The target is a DUF2716 domain-containing protein from Actinomycetes.

Target sequence: MPSVTVDLRPIFAARSHLGFAAGANAVNSLTLLSLVRTLEPDTSLVVLDWQHQMYRFWPHRFACLPDPQWQTEVFPTGDYYIFLTEDMSTGTFGHPWEKTLCVFGEPLVSSLVPLLTSWPPTKRSNQ

Starting minibinder sequence: MTDEELMARLRELLDMADLNENGYDPDVPEPPDQERIMQEIFTVLAQLVLGMTEEEFRKDAARFN

Predicted starting complex, target first:
């Protein structure tokens, strides 16, 4: 399946709580935006938290909540986290040790990867 | 295993795993095999998606103890 692995090390290396929180929240929010844009409105995913419960997630319903609270983030703060479509073709695989997010399946790759790679805060660009 | 065999295994494991339809509920006990089934799902997805071998992923995951 098509995939692109995004480097999260600049976010993990943030030296302030605000910088880290902004980066993690951006990954979560941009992923939600891309899921809403690319999946049919009634589509659900399964969310996998390493060794724990699996639960169903509806991106469009979640995006409509007045104060949405992530039970498992896309950003791999503490564990491997996977968001996977029911047909197993599309999703994200967050890797906490390698500090990466693997985005897989079209059209999600084409929607999300440019957003993630064009969002870095200026302080994380070491040219 | 081939990608076709891995996909078929993944489908089987997802059907076995306990699915909490509306999010985590601490009042619902996990089935006795849930941890093992979830580990296998991640191992299969690491092979399919990350290109890691089963051995590589199991070694990587051993960091969680």
């Amino acid at each position: 399946m098509p995939s692109v692995t995004v480097d999260l090390r600049p976010i993990f290396a943030a030296r302030s709580h605000l910088g880290f929180a902004a980066g993690a929240n951006a990954v979560n929010s941009l992923t939600l935006l891309s899921l809403v844009r690319t999946l049919e409105p009634d589509t659900s995913l399964v969310v996998l938290d390493w060794q724990h419960q699996m639960y169903r997630f509806w991106p469009h319903r979640f995006a409509c909540l007045p104060d949405p609270q992530w039970q498992t983030e896309v950003f791999p703060t503490g564990d491997y986290y996977i968001f996977l479509t029911e047909d197993m073709s599309t999703g994200t695989f967050g890797h906490p040790w390698e500090k990466t997010l693997c985005v897989f399946g079209e059209p999600l790759v084409s929607s999300l990867v440019p957003l993630l790679t064009s969002w870095p805060p200026t302080k994380r660009s070491n040219q | 295993m081939t990608d076709e065999e891995l996909m078929a295994r993944l489908r089987e494991l997802l059907d076995m795993a306990d699915l909490n339809e509306n999010g985590y509920d601490p009042d619902v006990p996990e089935p006795p095999d849930q941890e093992r089934i979830m580990q296998e799902i991640f191992t299969v997805l690491a092979q399919l998606v990350l290109g890691m071998t089963e051995e590589e992923f199991r070694k990587d995951a051993a960091r969680f103890n």

All structures here are computed rather than measured, so every effect on binding is a prediction.

Q: Binder Q39, in helix 2, lies against target W50 and Q51, while binder D60, in helix 3, hydrogen-bonds to target Y80 and H95. How does Q39E/D60E compare with the starting design?

A: Predicted affinity rises, and this variant becomes the baseline. E39 adds a hydrogen bond to target Q51. E60 keeps both polar partners and also reaches target W97, plausibly because glutamate is one carbon longer. Either edit could account for the gain.

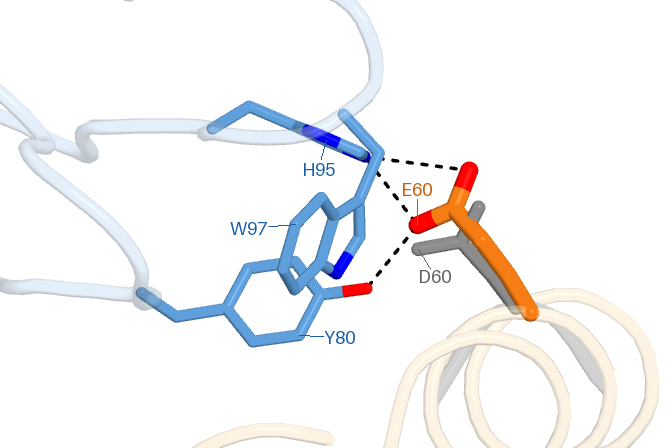
D60E beside target Y80, H95 and W97, with the old side chain gray, the new one orange and target residues blue. Here and below, any dashes link polar atoms that lie close in one sampled model; the discussion ignores those that don't recur across predictions.

Q: Binder L50, in helix 2, touches target F93 and C102, and binder A61, in helix 3, touches target W50 and Y80. What does L50I/A61G do?

A: It ranks far worse and is dropped. I50 keeps the same partners, but G61 only grazes target Y80. Glycine removes a methyl group and tends to loosen helices, a likely cost, although isoleucine's different branching may also contribute.

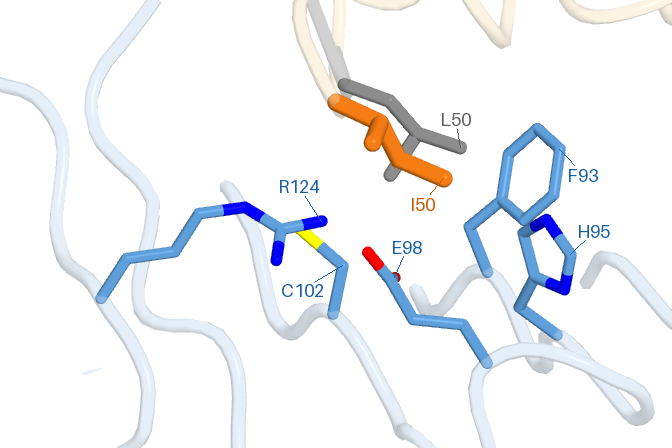
L50I with target F93, H95 and C102.

Q: Binder F57, in helix 3, sits among target W50, Y80 and F93. How does F57L fare?

A: Predicted affinity falls sharply, so the baseline stands. L57 makes no lasting contact with the target. Leucine is still hydrophobic, but it probably lacks the reach and flat face needed to meet this aromatic cluster.

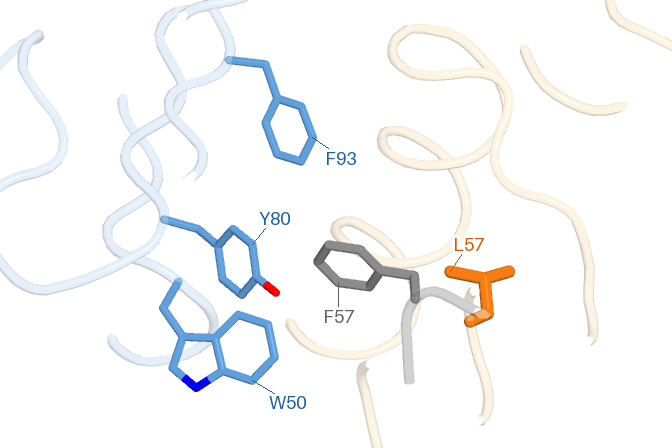
F57L with target W50, Y80 and F93.

Q: Binder A17, in the loop after helix 1, rests on target M54. What follows from A17V?

A: The variant ranks about level with the baseline and is not kept. V17 still meets target M54. Nearby binder leucines gain nonpolar contacts while hydrogen bonds disappear elsewhere, and these changes may cancel.

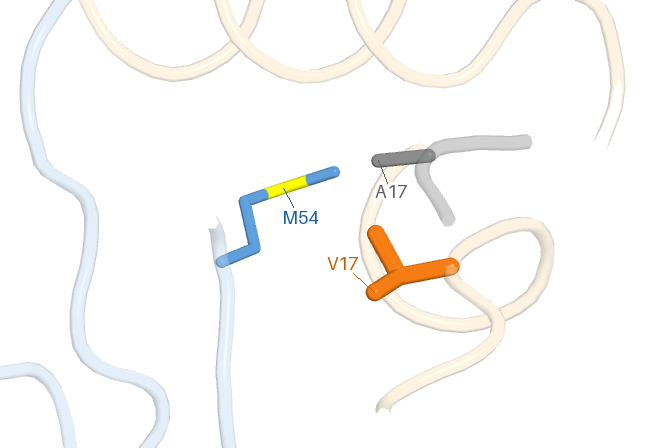
A17V next to target M54.

Q: Binder loop residue L19 touches target M54, Y55 and R56, and binder F57 touches target W50, Y80 and F93. Where does L19M/F57L rank?

A: It scores far below the baseline and is discarded. M19 trades target Y55 for V46, and L57 again has no steady partner. F57L alone is enough for a large drop, so the methionine's own effect is unclear, except that it provides no rescue.

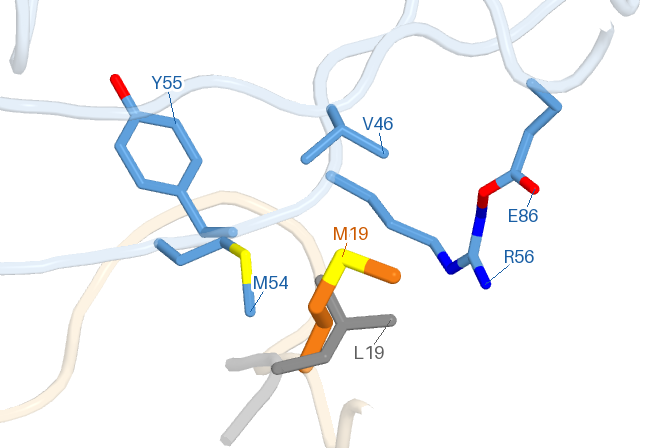
L19M among target V46, M54, Y55 and R56.

Q: In helix 1, binder L10 leans on target M88. What is the effect of L10V?

A: Predicted affinity decreases, and L10 stays. V10 still touches target M88, while the distant binder F57 loses target F93. The local contacts do not explain the result, though valine is shorter and generally less suited to a helix.

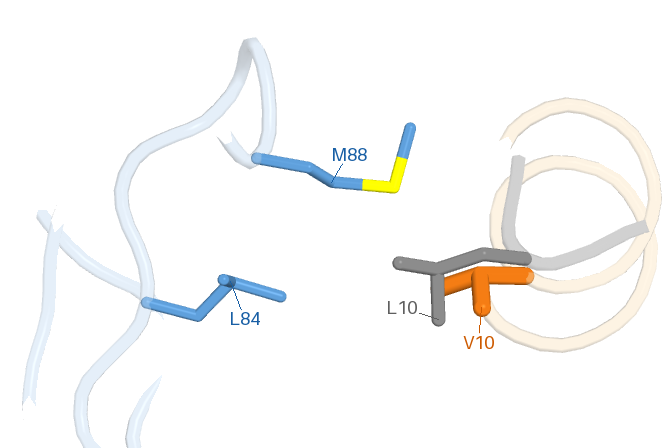
L10V with target L84 and M88.

Q: Binder V49, in helix 2, contacts target F93, C102 and F104, and binder F64, in helix 3, contacts target W97. How does V49L/F64I compare?

A: Predicted affinity is essentially unchanged, and neither edit is kept. L49 retains its partners and adds target M1, while I64 still meets target W97. Both sites seem to accept some variety in hydrophobic shape.

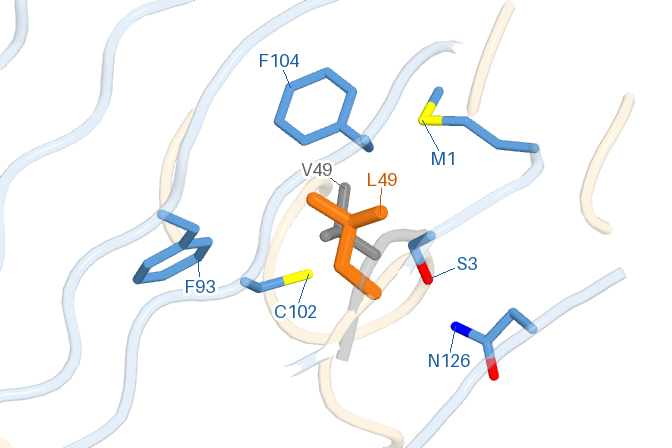
V49L with target M1, F93, C102 and F104.

Q: Binder loop residue Y24 lies against target Q53 and forms a backbone hydrogen bond with target Q71. What happens with Y24S?

A: This variant is a poorer predicted binder and is set aside. S24 hardly reaches target Q53, and the backbone bond between binder N20 and target M54 is among those lost. The large ring may help hold the loop against the target.

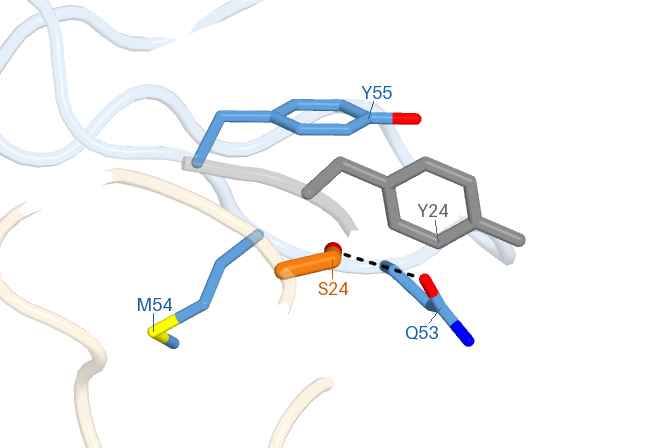
Y24S near target Q53, M54 and Y55, with the old binder laid onto the new pose.

Q: Binder N20, in the same loop, pairs its backbone with that of target M54. What does N20P do?

A: Predicted affinity increases, and the baseline now carries N20P/Q39E/D60E. P20 rests against target Y55 and makes its backbone hydrogen bond with target R56 instead. Binder L14 and L19 also gain target V46, although some contacts with target Q51 and H52 are lost. Proline restricts the backbone and may favor a loop shape that fits along this target strand.

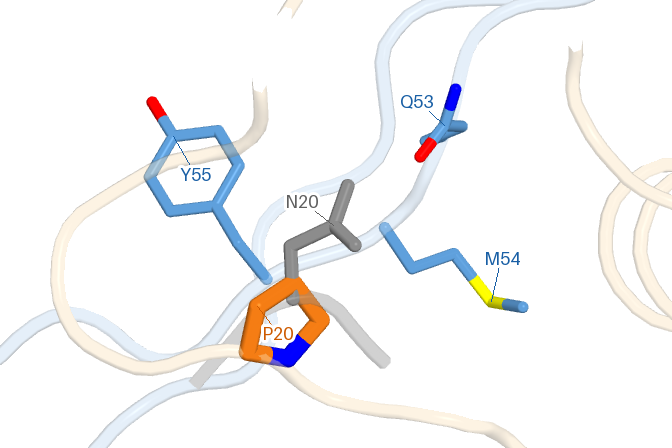
N20P with target Q53, M54 and Y55.

Q: Binder E39 now touches target W50, and binder F57 touches target W50 and Y80. How does E39P/F57Y fare?

A: It ranks far worse, leaving the baseline in place. Both new residues keep those partners, so their contacts do not explain the drop. Proline may distort helix 2, or the tyrosine hydroxyl may be awkward to bury among aromatic rings; this variant cannot separate the two.

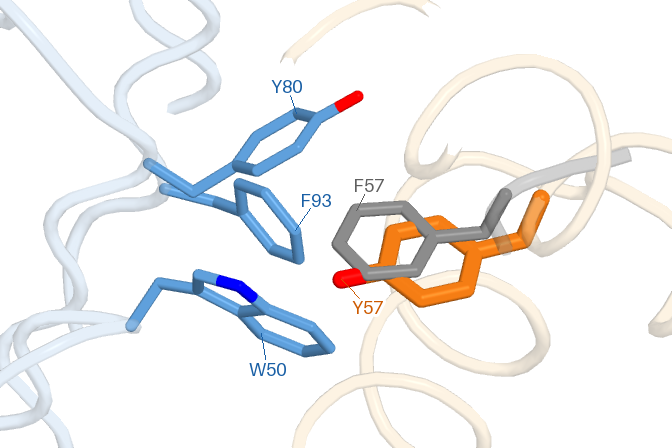
F57Y with target W50, Y80 and F93.

Q: Binder loop residue E30 touches target Q53, while binder E60 hydrogen-bonds to target Y80 and H95 and touches W97. What comes of E30I/E60D?

A: The ranking hardly moves, and the baseline is retained. I30 contacts target H52 as well as Q53. D60 gives up target W97 but keeps both hydrogen bonds, suggesting that the carboxylate matters more than side-chain length.

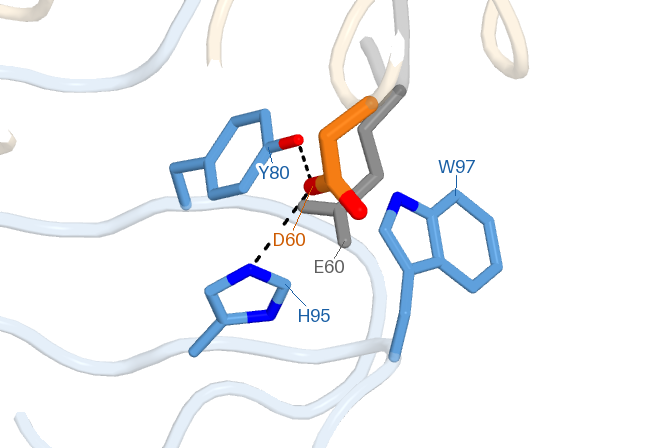
E60D with target Y80, H95 and W97.

Q: Binder L50 meets target F93 and C102, and binder F64 meets target W97. Where does L50M/F64W land?

A: It scores about the same as the baseline and is not adopted. M50 adds target H95 to its partners, and W64 stays on target W97. There appears to be room for these side chains, with no clear reward for filling it.

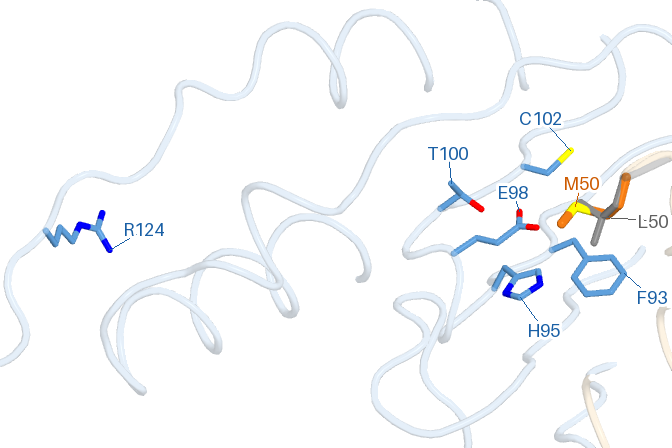
L50M with target F93, H95 and C102.

Q: Binder loop residue P29 only brushes target Q53, and binder E60 bonds to target Y80 and H95 while touching W97. What is the effect of P29Y/E60L?

A: Predicted affinity falls steeply, and both edits are dropped. Y29 remains just as peripheral, while L60 makes only faint contact with target Y80 and H95. A leucine side chain cannot accept their hydrogen bonds, which is the likely cost, though removing the proline could also unsettle the loop.

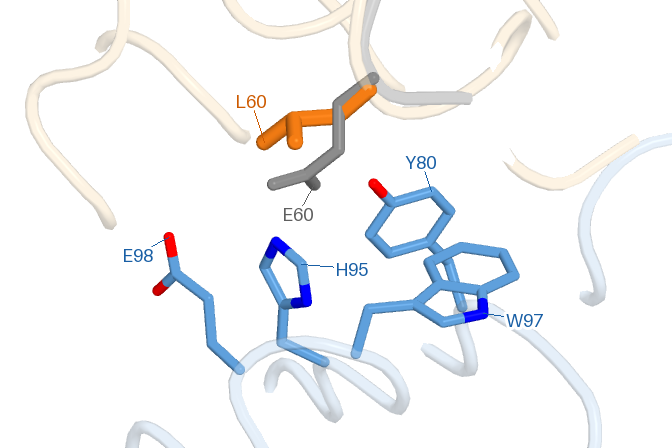
E60L with target Y80, H95, W97 and E98.

Q: Along helix 2, binder E39 touches target W50, and binder L45 nestles against target I82, L84 and F93. How does E39G/L45W compare?

A: It is a much poorer predicted binder and is not kept. G39 has no stable target contact, W45 loses target L84, and binder V49 and L50 both lose target C102. Tryptophan may be bulky enough to lift the helix off the target's strands, and glycine may weaken the helix itself.

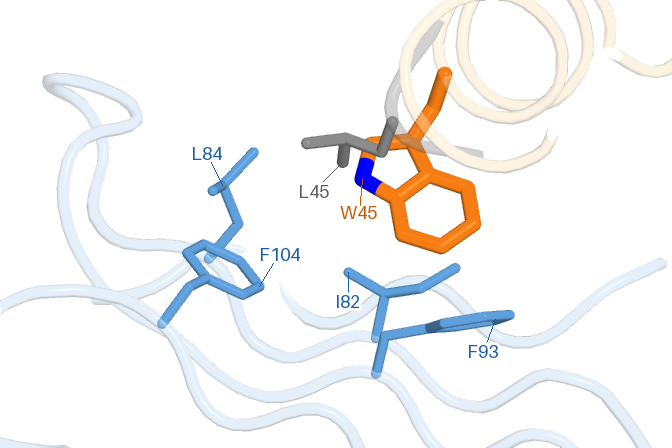
L45W with target I82, L84, F93 and F104.

Q: Binder P20 touches target Y55 and pairs with the backbone of target R56. Binder M38, in helix 2, contacts target W50, Q51 and M54. What does P20R/M38K do?

A: Predicted affinity holds roughly steady, and the baseline stays. R20 keeps the backbone bond but loses target Y55. K38 lies along target L48, D49, W50 and M54 and hydrogen-bonds to the target backbone at D49, W50 and H52. The edits may each be neutral, or they may offset one another.

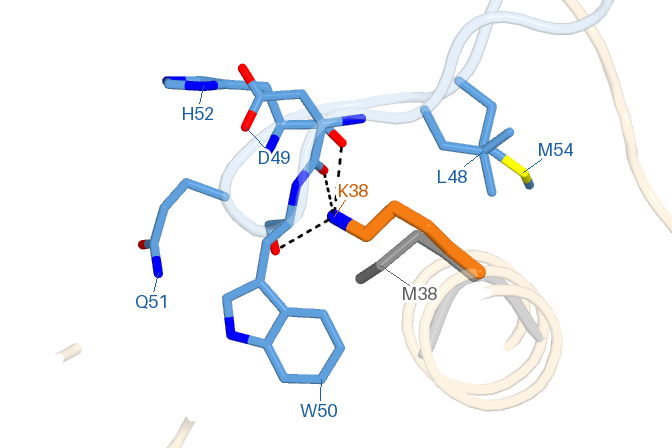
M38K with target L48, D49, W50, Q51, H52 and M54.

Q: Binder M7, in helix 1, contacts target M1 and M88. What follows from M7Y?

A: The variant ranks alongside the baseline and is not carried forward. Y7 keeps target M1 but loses M88, which suggests that this particular contact contributes little.

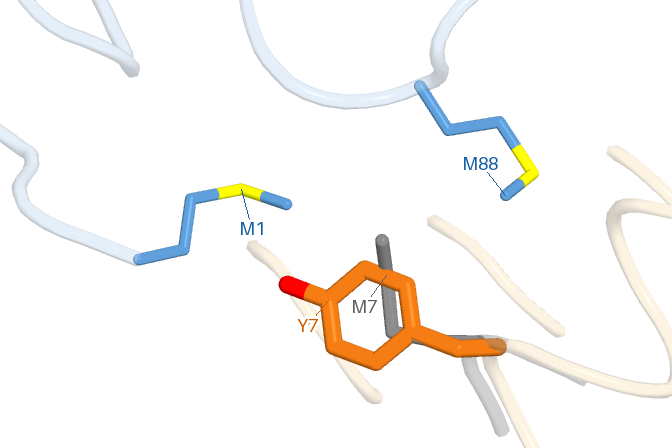
M7Y with target M1 and M88.

Q: In the baseline that includes P20, binder F57 rests on target W50 and Y80. How does F57L fare here?

A: It scores below the baseline, so F57 stays. L57 again finds no consistent contact with the target. The penalty is milder than before, but its return in a second background supports a need for the ring.

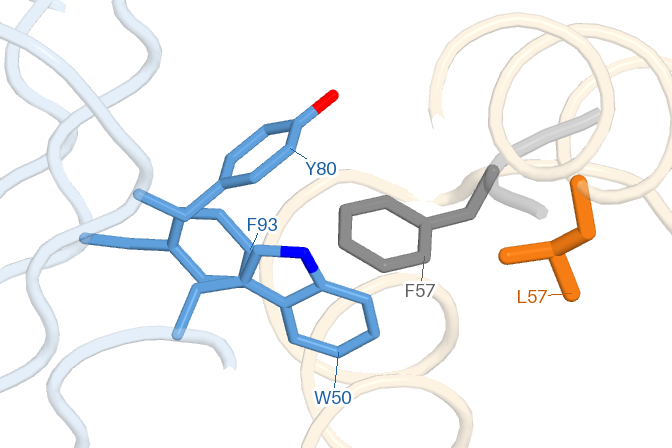
F57L beside target W50, Y80 and F93.

The best design overall is N20P/Q39E/D60E, which ranks far better than the start and has a confidently predicted interface.

Final sequence: MTDEELMARLRELLDMADLPENGYDPDVPEPPDQERIMEEIFTVLAQLVLGMTEEEFRKEAARFN

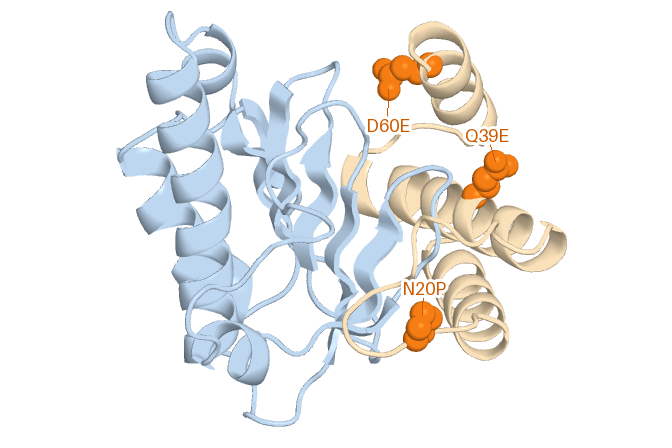
The final complex, with the target pale blue, the binder pale orange and the side chains changed by N20P/Q39E/D60E as orange spheres.

For this target, the predictions favor a hydrophobic face on helix 2, where binder F42, L45, V49 and L50 cover a patch that includes target L48, I82, F93 and C102. Leucine suits binder position 45, and positions 49 and 50 appear to tolerate leucine and methionine, respectively. In helix 3, they favor phenylalanine at binder position 57 against target W50 and Y80, alanine beside it at 61, and a carboxylate at 60 for target Y80 and H95. Binder position 64 seems to accept varied hydrophobic side chains against target W97.

Elsewhere on the binder, the predictions favor leucine at 10 against target M88, proline at 20 along target Y55 and R56, and tyrosine at 24 by target Q53. Glutamate at binder position 39 belongs to the best design, though its own contribution is not isolated.

The clearest edits to avoid are F57L, Y24S and L10V, each of which shrinks a contacting side chain and lowers predicted affinity alone. Glycine or proline within the helices, tryptophan at 45, isoleucine at 50, tyrosine at 29 or 57 and leucine at 60 also call for caution, but that evidence comes only from paired edits.